The site poses a mixed chemical problem. Its helices offer a greasy patch edged with acidic side chains, while a nearby loop is rich in positive charge. A binder has to cover the first, satisfy the second and answer the third, all within one small footprint. The target is a PadR family transcriptional regulator from Cytophagales, a member of a family of DNA-binding proteins that control transcription. The binder is a nanobody.

Structures and outcomes alike are computed, not measured: each effect comes from comparing the modelled interfaces of two designs.

Target sequence: MSLHLGVLEEIILIILLSKEETYGFDIAVEYESQFNQTISLPAIHVVLKRLEKKDLVSTRMGEPTQERGGKRKRLYKATSKGYEAARTLQEKRTELWKGVPSFNVAAQ
Starting nanobody: QVQLQESGGGLVQAGGSLRLSCVASGRPEDLYSNVWFRQAPGKERKFVAAIDDDHTSYAESVKGRFTISRDNAKNTVHLQMNSLKPEDTAVYYCHSRGPNGYDSYWGKGTQVTVSS

Structure prediction before any mutation:
Amino acid sequence: MSLHLGVLEEIILIILLSKEETYGFDIAVEYESQFNQTISLPAIHVVLKRLEKKDLVSTRMGEPTQERGGKRKRLYKATSKGYEAARTLQEKRTELWKGVPSFNVAAQ
Amino acid sequence: QVQLQESGGGLVQAGGSLRLSCVASGRPEDLYSNVWFRQAPGKERKFVAAIDDDHTSYAESVKGRFTISRDNAKNTVHLQMNSLKPEDTAVYYCHSRGPNGYDSYWGKGTQVTVSS
């Protein structure tokens, strides 16, 4: 098995883990809040589809609401396999960072 | 074509309040979401708040002080800013995207200056 996740795949998976179950726009807003950069909904959905194909995320259709004009929205949730994949990568990144020496970056 | 125009900025003393507005024109019913960002001089642009049909979200630095709301009848989003601090000084930008999520629309920004 390959735990080869792209950077955006890992980020979106972690966002889903921090939320129980949510929809694409909420994921986009969380990304924008954490990284202060916009992200397109198609980019989010491409990543979610890849994660679903890897069994790291599951989806279902939510219930219609009057506020959405009766339209349902697709909800996403990280799986237990998704949790293990994200946890493993976070541990590896932390170990790699321990090898990074202090740098004297220009302060002024 | 959708156009966004911010208003309501200005100079205010610390502890004061301002209310920003973002008015959408063109085809505003095509908009999916509304987000406020701000940018202080020499700093990166930062997320402030967002609103859609189901949810609001706030940057931690403004939570409890700022309130985002939407008036669909007027195609307007508001940002009520209370208990303002000098670190809130920035140009505030309204951002929105179309229903397919590809189109990104920005206002020209409104200056907020909070004096100590």

Nanobody residues are numbered sequentially along the chain, not by an antibody scheme. On the target, Phe25, Ala28, Val29, Leu41 and Pro42 form the greasy patch, Asp26, Glu30 and Glu32 the acidic edge, and Arg68, Lys71 and Lys73 the basic loop. The starting nanobody is the first incumbent.

## Candidate 1: positions 33 and 57

The mutations are serine 33 to glycine in CDR1 and serine 57 to lysine in CDR2. In the incumbent, Ser33 rests against the target's Phe25, and Ser57 only grazes Val29.

This candidate scores above the incumbent and replaces it. Lys57 now lies along the target's Val29, Glu30 and Ser33 and forms a salt bridge with Glu30, while Gly33 loses most of its contact with Phe25. Placing positive charge beside an acid probably helps, though the two mutations are not separated.

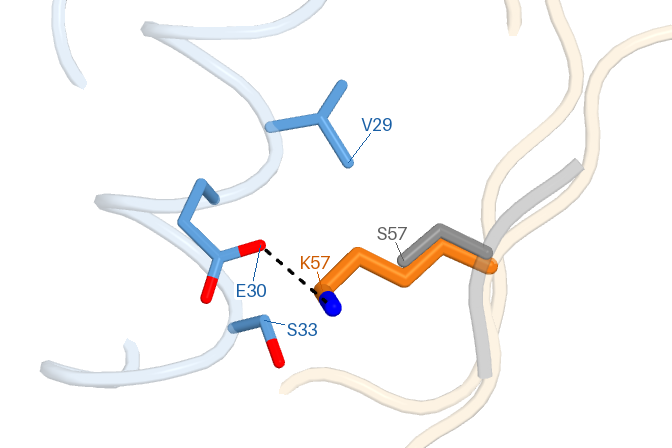
Serine 57 to lysine, old side chain gray and new one orange, with the target's Val29, Glu30 and Ser33 in blue. The close-ups each come from a single predicted structure, whose polar contacts are dashed; the discussion ignores those that don't recur across predictions.

## Candidate 2: positions 54, 55, 99 and 102

Four mutations arrive together: aspartate 54 to serine and histidine 55 to leucine in CDR2, and proline 99 to aspartate and tyrosine 102 to aspartate in CDR3. Before the change, Asp54 and Pro99 have no steady partner, His55 grazes the target's Tyr23, and Tyr102 sits against Pro42.

The set is predicted to stabilize the complex, and it becomes the incumbent. Leu55 settles against the target's Tyr23, Phe25 and Asp26. Ser54 meets Tyr23 and hydrogen-bonds to Lys73, Asp99 forms a salt bridge with Arg68, and the unchanged Asp53 forms one with Lys73. Asp102 keeps only a trace of contact with Pro42. Greasy contact plus acids facing the basic loop is a plausible reason, but no single mutation can claim the gain.

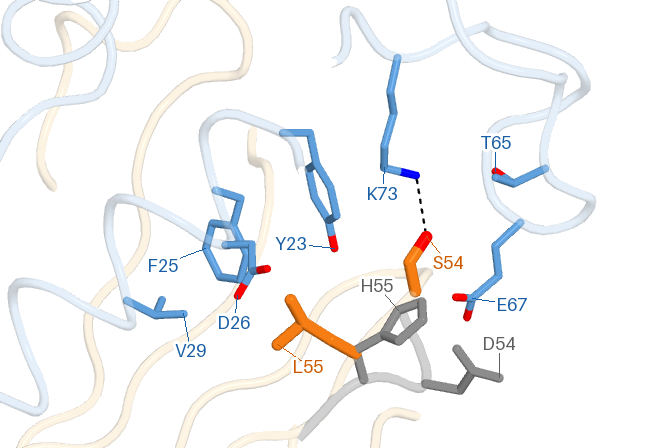
Histidine 55 to leucine and aspartate 54 to serine, with the target's Tyr23, Phe25, Asp26, Val29, Thr65, Glu67 and Lys73.

## Candidate 3: positions 55 and 98

Leucine 55 to tyrosine is paired with glycine 98 to asparagine in CDR3. Leu55 covers the target's Tyr23, Phe25 and Asp26; Gly98 is only marginally near Leu41.

Predicted binding is much weaker, and the incumbent stays. Tyr55 gains Val29 and a hydrogen bond to Asp26 but gives up Tyr23, and neighboring Ser54 loses both Tyr23 and Lys73. Asn98 changes little locally. The bulkier tyrosine may disturb its surroundings, though the pairing leaves this open.

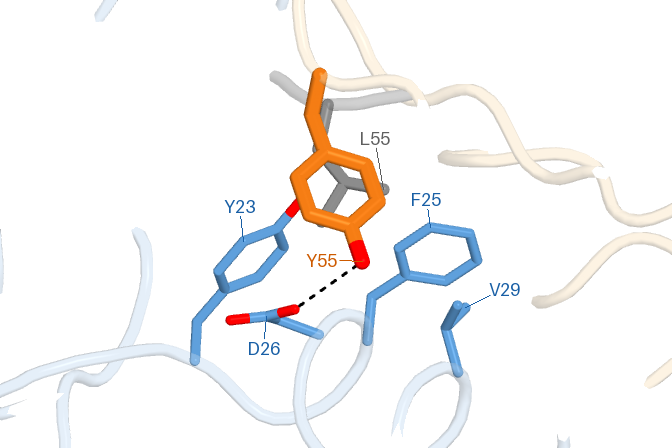
Leucine 55 to tyrosine, with the target's Tyr23, Phe25, Asp26 and Val29.

## Candidate 4: positions 32, 33, 52 and 99

The mutations are tyrosine 32 to asparagine, glycine 33 to arginine, aspartate 52 to glutamate and aspartate 99 to glutamate. Tyr32 lies against the target's Phe25 and Arg68, and Gly33 is just within reach of Phe25. Asp52 hydrogen-bonds to Tyr23 and also touches Phe25, while Asp99 pairs with Arg68.

The combination is computed to be strongly unfavorable and is not carried forward. Asn32 and Glu99 find no steady partner, Glu52 keeps only Phe25, and Arg33 adds just a marginal contact with Leu41. Asparagine has no aromatic ring to offer Phe25, which may be part of the cost.

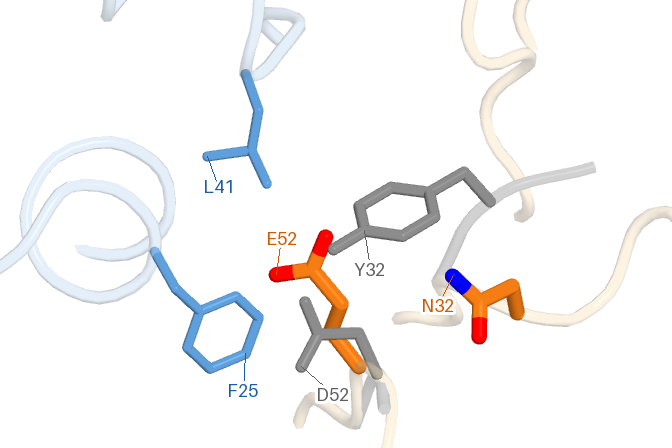
Aspartate 52 to glutamate and tyrosine 32 to asparagine, the old binder laid onto the new pose, with the target's Phe25 and Leu41.

## Candidate 5: positions 54 and 55

Serine 54 becomes asparagine and leucine 55 becomes valine. Ser54 touches the target's Tyr23 and hydrogen-bonds to Lys73; Leu55 covers Tyr23, Phe25 and Asp26.

The pair scores below the incumbent, which remains in place. Asn54 keeps both of serine's interactions. Val55 holds Tyr23 and Asp26 but loses Phe25, and Asp53 loses its salt bridge with Lys73. Valine's shorter side chain probably fills less of the greasy surface.

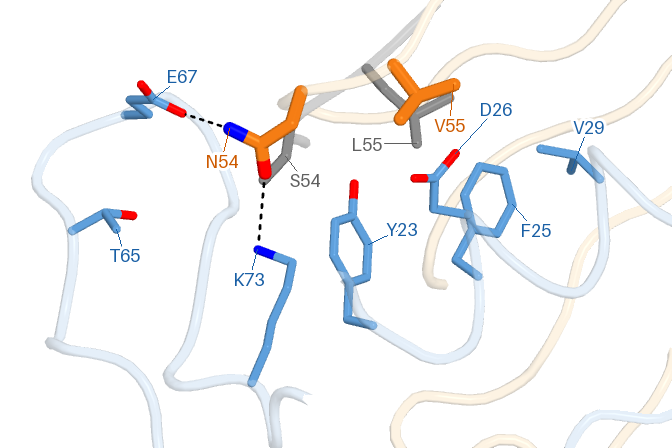
Leucine 55 to valine and serine 54 to asparagine, with the target's Tyr23, Phe25, Asp26, Val29, Thr65, Glu67 and Lys73.

## Candidate 6: positions 35 and 52

Valine 35 to histidine joins aspartate 52 to glutamate. Val35, in CDR1, has only slight contact with the target's Phe25, Val29 and Glu32; Asp52 hydrogen-bonds to Tyr23 and touches Phe25.

The model expects a large loss of binding, so the incumbent holds. Yet His35 meets Phe25 and hydrogen-bonds to Glu32, and Glu52 keeps its bond to Tyr23 while adding a salt bridge with Lys73. Ser54 does lose Tyr23 and Lys73, but the contacts as a whole do not explain so large a drop.

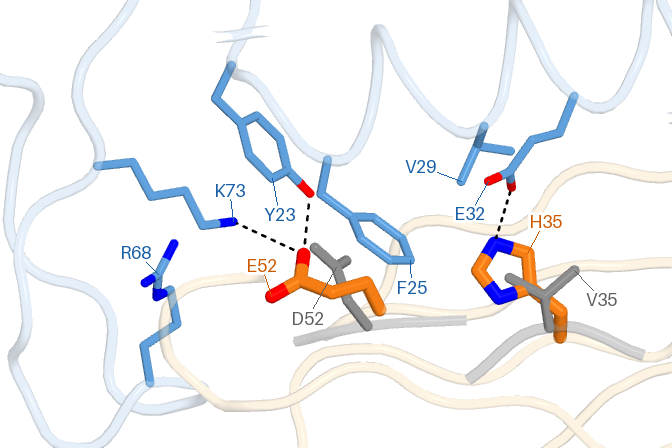
Aspartate 52 to glutamate and valine 35 to histidine, with the target's Tyr23, Phe25, Val29, Glu32, Arg68 and Lys73.

## Candidate 7: positions 32 and 97

Here tyrosine 32 changes to isoleucine and arginine 97, in CDR3, to aspartate. Tyr32 contacts the target's Phe25 and Arg68. Arg97 forms a salt bridge with Glu32 and leans on Leu41.

Together they are predicted to be very harmful, and the incumbent is kept. Ile32 moves to Tyr23, and Asp97 retains only Leu41. Reversing the charge at 97 sets an acid near the target's acidic Glu32, a likely contributor.

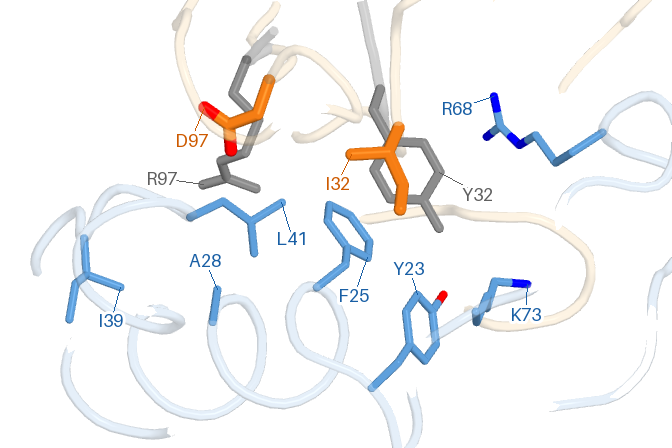
Arginine 97 to aspartate and tyrosine 32 to isoleucine, with the target's Tyr23, Phe25, Ala28, Ile39, Leu41, Arg68 and Lys73.

## Candidate 8: positions 32, 52, 100 and 101

Tyrosine 32 to aspartate, aspartate 52 to serine, asparagine 100 to isoleucine and glycine 101 to glutamate are tried at once. Tyr32 touches the target's Phe25 and Arg68, and Asp52 engages Tyr23 and Phe25. Asn100 has no steady contact, and Gly101 is marginal to Leu41 and Pro42.

This candidate is predicted to destabilize the complex, and the incumbent stands. Ile100 reaches the target's His45, Asp32 touches Tyr23 and Phe25, and Ser52 hydrogen-bonds to Asp26, but Glu101 finds nothing. Ser54 drops Lys73 for Asp26. Losing the Asp52–Tyr23 hydrogen bond may matter; the mixture hides how much.

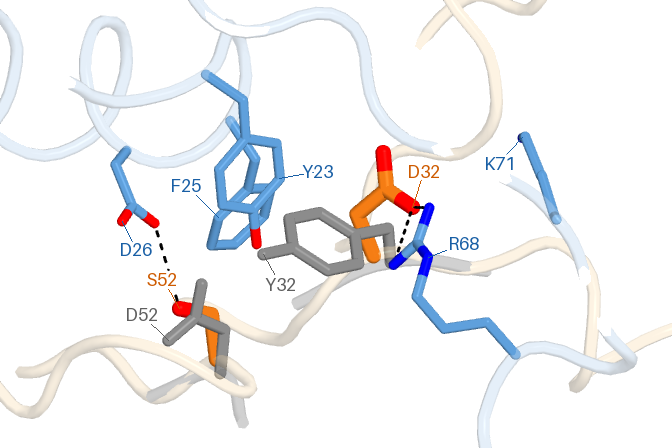
Tyrosine 32 to aspartate and aspartate 52 to serine, the old binder laid onto the new pose, with the target's Tyr23, Phe25, Asp26, Arg68 and Lys71.

## Candidate 9: positions 31, 52, 54 and 101

Leucine 31 to isoleucine, aspartate 52 to serine, serine 54 to threonine and glycine 101 to glutamate form the next set. Leu31 has no steady contact and Gly101 only marginal ones. Asp52 and Ser54 both engage the target's Tyr23, and Ser54 also hydrogen-bonds to Lys73.

Predicted binding is weaker, and the incumbent is unchanged. Glu101 now hydrogen-bonds to His45, but Ser52 keeps only Phe25, Thr54 exchanges Lys73 for Asp26, and Asp53 loses its salt bridge with Lys73. Weaker pairing with the basic loop is a reasonable partial explanation.

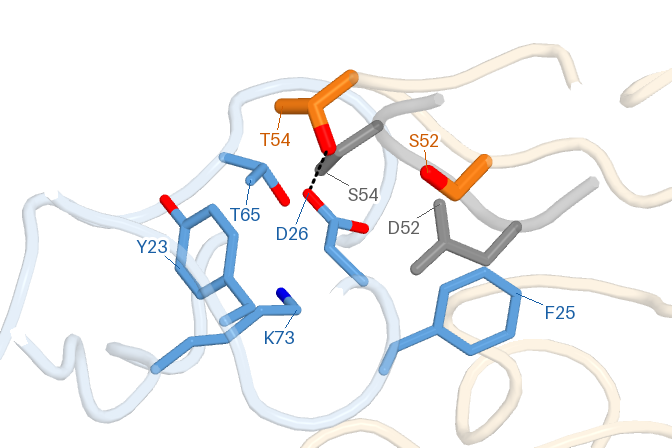
Aspartate 52 to serine and serine 54 to threonine, with the target's Tyr23, Phe25, Asp26, Thr65 and Lys73.

## Candidate 10: position 98

A single mutation, glycine 98 to serine, is tested in CDR3. Gly98 is only marginally near the target's Leu41.

It is computed to be favorable, and the design becomes the incumbent. Ser98 itself makes no new contact. Elsewhere, Tyr32 gains Leu41, His95 gains Thr38 and Asp102 gains Ser40. The benefit may therefore be indirect, through small shifts in the loops, but the contacts do not prove it.

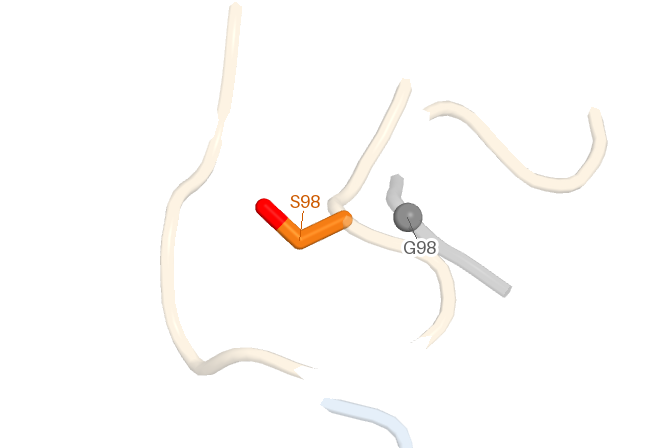
Glycine 98 to serine, with no target residue close enough to be drawn.

## Candidate 11: position 98

Serine 98 to lysine stands alone. Ser98 has only its marginal contact with the target's Leu41.

The result is essentially level with the incumbent, which is retained; the mutation is predicted to be harmless. Lys98 has the same faint contact, suggesting that this position tolerates a longer, charged side chain.

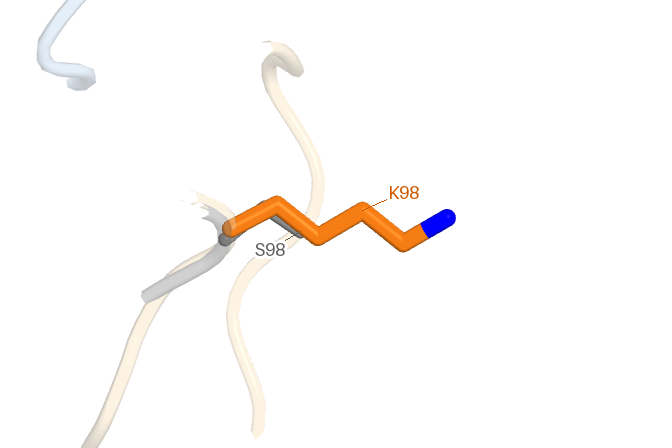
Serine 98 to lysine, with no target residue close enough to be drawn.

## Candidate 12: positions 57 and 98

Lysine 57 to tyrosine is combined with serine 98 to threonine. Lys57 forms a salt bridge with the target's Glu30 and lies along Val29 and Ser33, although the like-charged Lys19 is close. Ser98 remains marginal.

The candidate scores far below the incumbent and is dropped. Tyr57 turns to Asp26 and Val29, hydrogen-bonding to the former, while Thr98 alters nothing nearby. Uncharged tyrosine cannot replace the salt bridge with Glu30, a probable part of the loss.

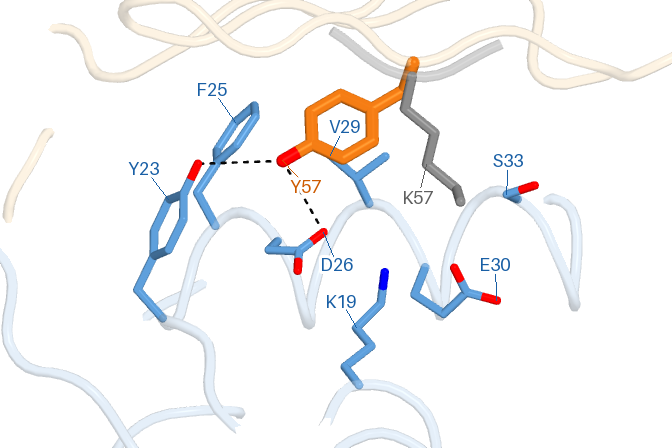
Lysine 57 to tyrosine, with the target's Lys19, Tyr23, Phe25, Asp26, Val29, Glu30 and Ser33.

## Candidate 13: position 97

Arginine 97 to lysine is tested alone. Arg97 forms a salt bridge with the target's Glu32, hydrogen-bonds to the backbone of Ile39 and touches Leu41.

There is no meaningful predicted change, and the incumbent remains. Lys97 preserves all three interactions and adds Phe25 and Ala28. Keeping the positive charge is likely why the swap is tolerated.

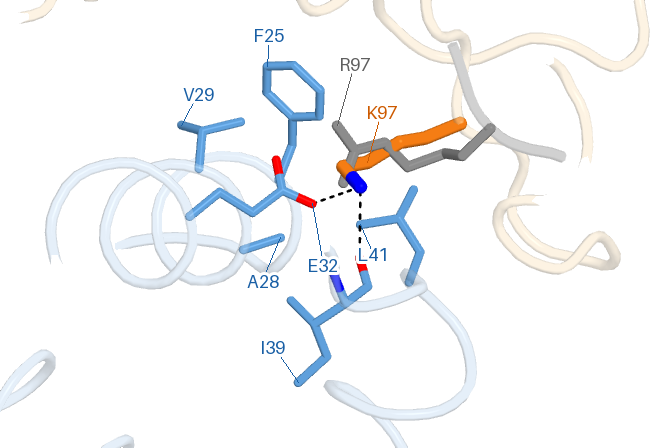
Arginine 97 to lysine, with the target's Phe25, Ala28, Val29, Glu32, Ile39 and Leu41.

## Candidate 14: positions 34 and 100

Asparagine 34 to isoleucine in CDR1 accompanies asparagine 100 to serine in CDR3. Asn34 is marginal to the target's Phe25, and Asn100 to Pro42.

The pair is predicted to be harmful, so the incumbent continues. Ile34 stays marginal and Ser100 loses its faint contact. Asp102 also loses Ser40, but the direct contacts offer no clear cause.

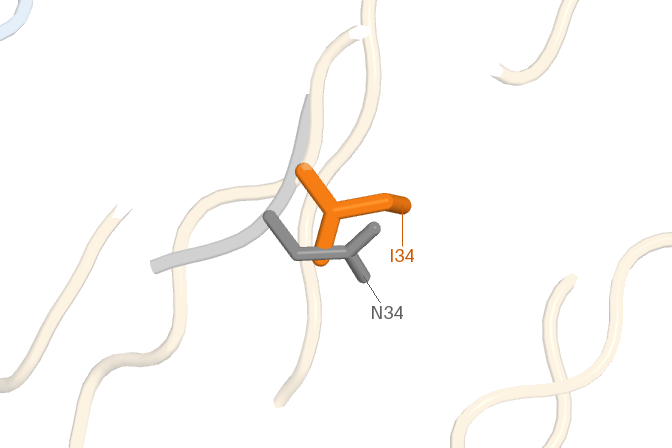
Asparagine 34 to isoleucine, with no target residue close enough to be drawn.

## Candidate 15: positions 97 and 104

Arginine 97 to tyrosine comes with serine 104 to lysine. Arg97 has its salt bridge with the target's Glu32, its bond to the backbone of Ile39 and its contact with Leu41; Ser104 is marginal to Thr38.

Computed binding falls sharply, and the incumbent survives. Tyr97 still hydrogen-bonds to Glu32 and Ile39 and touches Phe25 and Leu41, while Lys104 remains marginal. Without a positive charge, Tyr97 probably answers Glu32 less well.

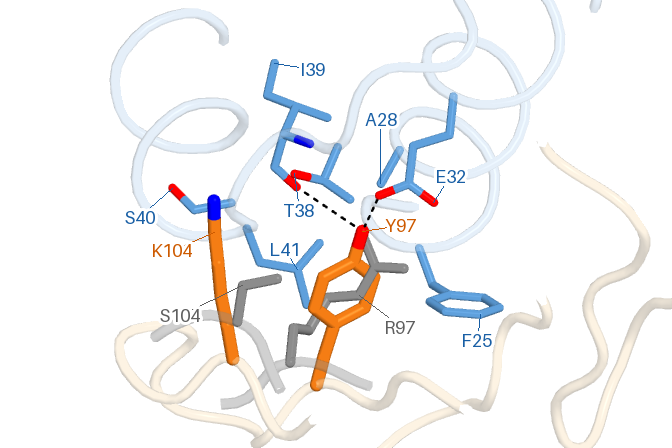
Arginine 97 to tyrosine and serine 104 to lysine, with the target's Phe25, Ala28, Glu32, Thr38, Ile39, Ser40 and Leu41.

## Candidate 16: positions 32 and 33

Tyrosine 32 to threonine and glycine 33 to tyrosine shift the aromatic ring by one residue. Tyr32 lies against the target's Phe25 and Leu41, whereas Gly33 is marginal to Phe25.

This arrangement is computed to be unfavorable, leaving the incumbent in place. Tyr33 does reach Phe25 and Leu41, but Thr32 touches nothing, and His95 and Asp102 lose Thr38 and Ser40. The same ring at a neighboring position is apparently no full substitute.

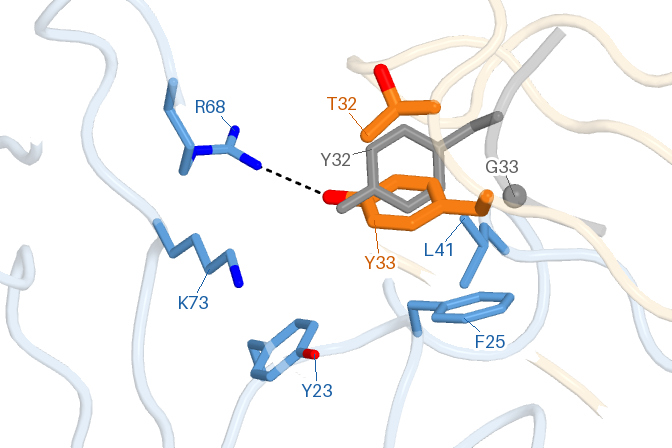
Glycine 33 to tyrosine and tyrosine 32 to threonine, with the target's Tyr23, Phe25, Leu41, Arg68 and Lys73.

## The overall best

The best design is candidate 10, predicted to be far better than the starting nanobody. It carries Gly33, Lys57, Ser54, Leu55, Ser98, Asp99 and Asp102.

Final nanobody: QVQLQESGGGLVQAGGSLRLSCVASGRPEDLYGNVWFRQAPGKERKFVAAIDDSLTKYAESVKGRFTISRDNAKNTVHLQMNSLKPEDTAVYYCHSRSDNGDDSYWGKGTQVTVSS

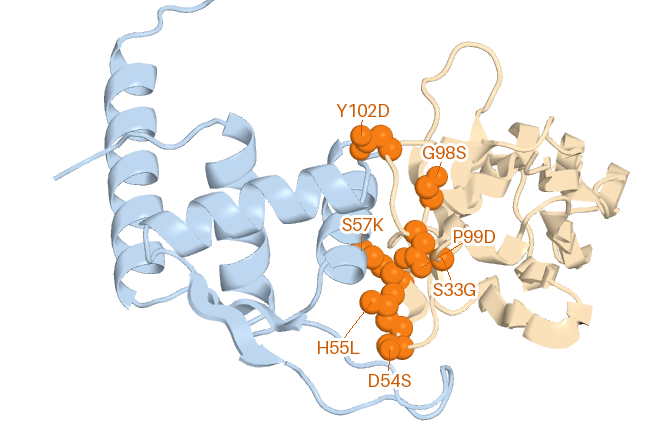
The whole final complex, target pale blue and binder pale orange, with side chains that differ from the start as orange spheres.

## What this target wants from a binder

The predictions favor matching each part of the site with its chemical complement. Against the target's Phe25 and its neighbors, they favor leucine at 55 and tyrosine at 32. Tyrosine or valine at 55, and asparagine, isoleucine, aspartate or threonine at 32, appear only in losing combinations, so their individual costs are uncertain.

Against the acidic edge, position 97 wants positive charge: arginine and lysine are nearly equal, while designs with aspartate or tyrosine fall far behind. Lysine at 57 suits Glu30, and the design that replaces it with tyrosine does much worse, though another mutation comes with it.

Toward the basic loop, Asp53 and Asp99 supply negative charge, and Ser54 adds a hydrogen bond to Lys73. Asp52 serves Tyr23; glutamate and serine there appear only in weaker designs, always with other mutations. Position 98 hardly meets the target, yet serine is favored over glycine and lysine does equally well.

The pattern to avoid is giving up charge pairing at 97 or greasy contact at 55 and 32 in exchange for new contacts elsewhere. Several losing candidates gain contacts, so a longer list of contacts does not by itself predict a better binder.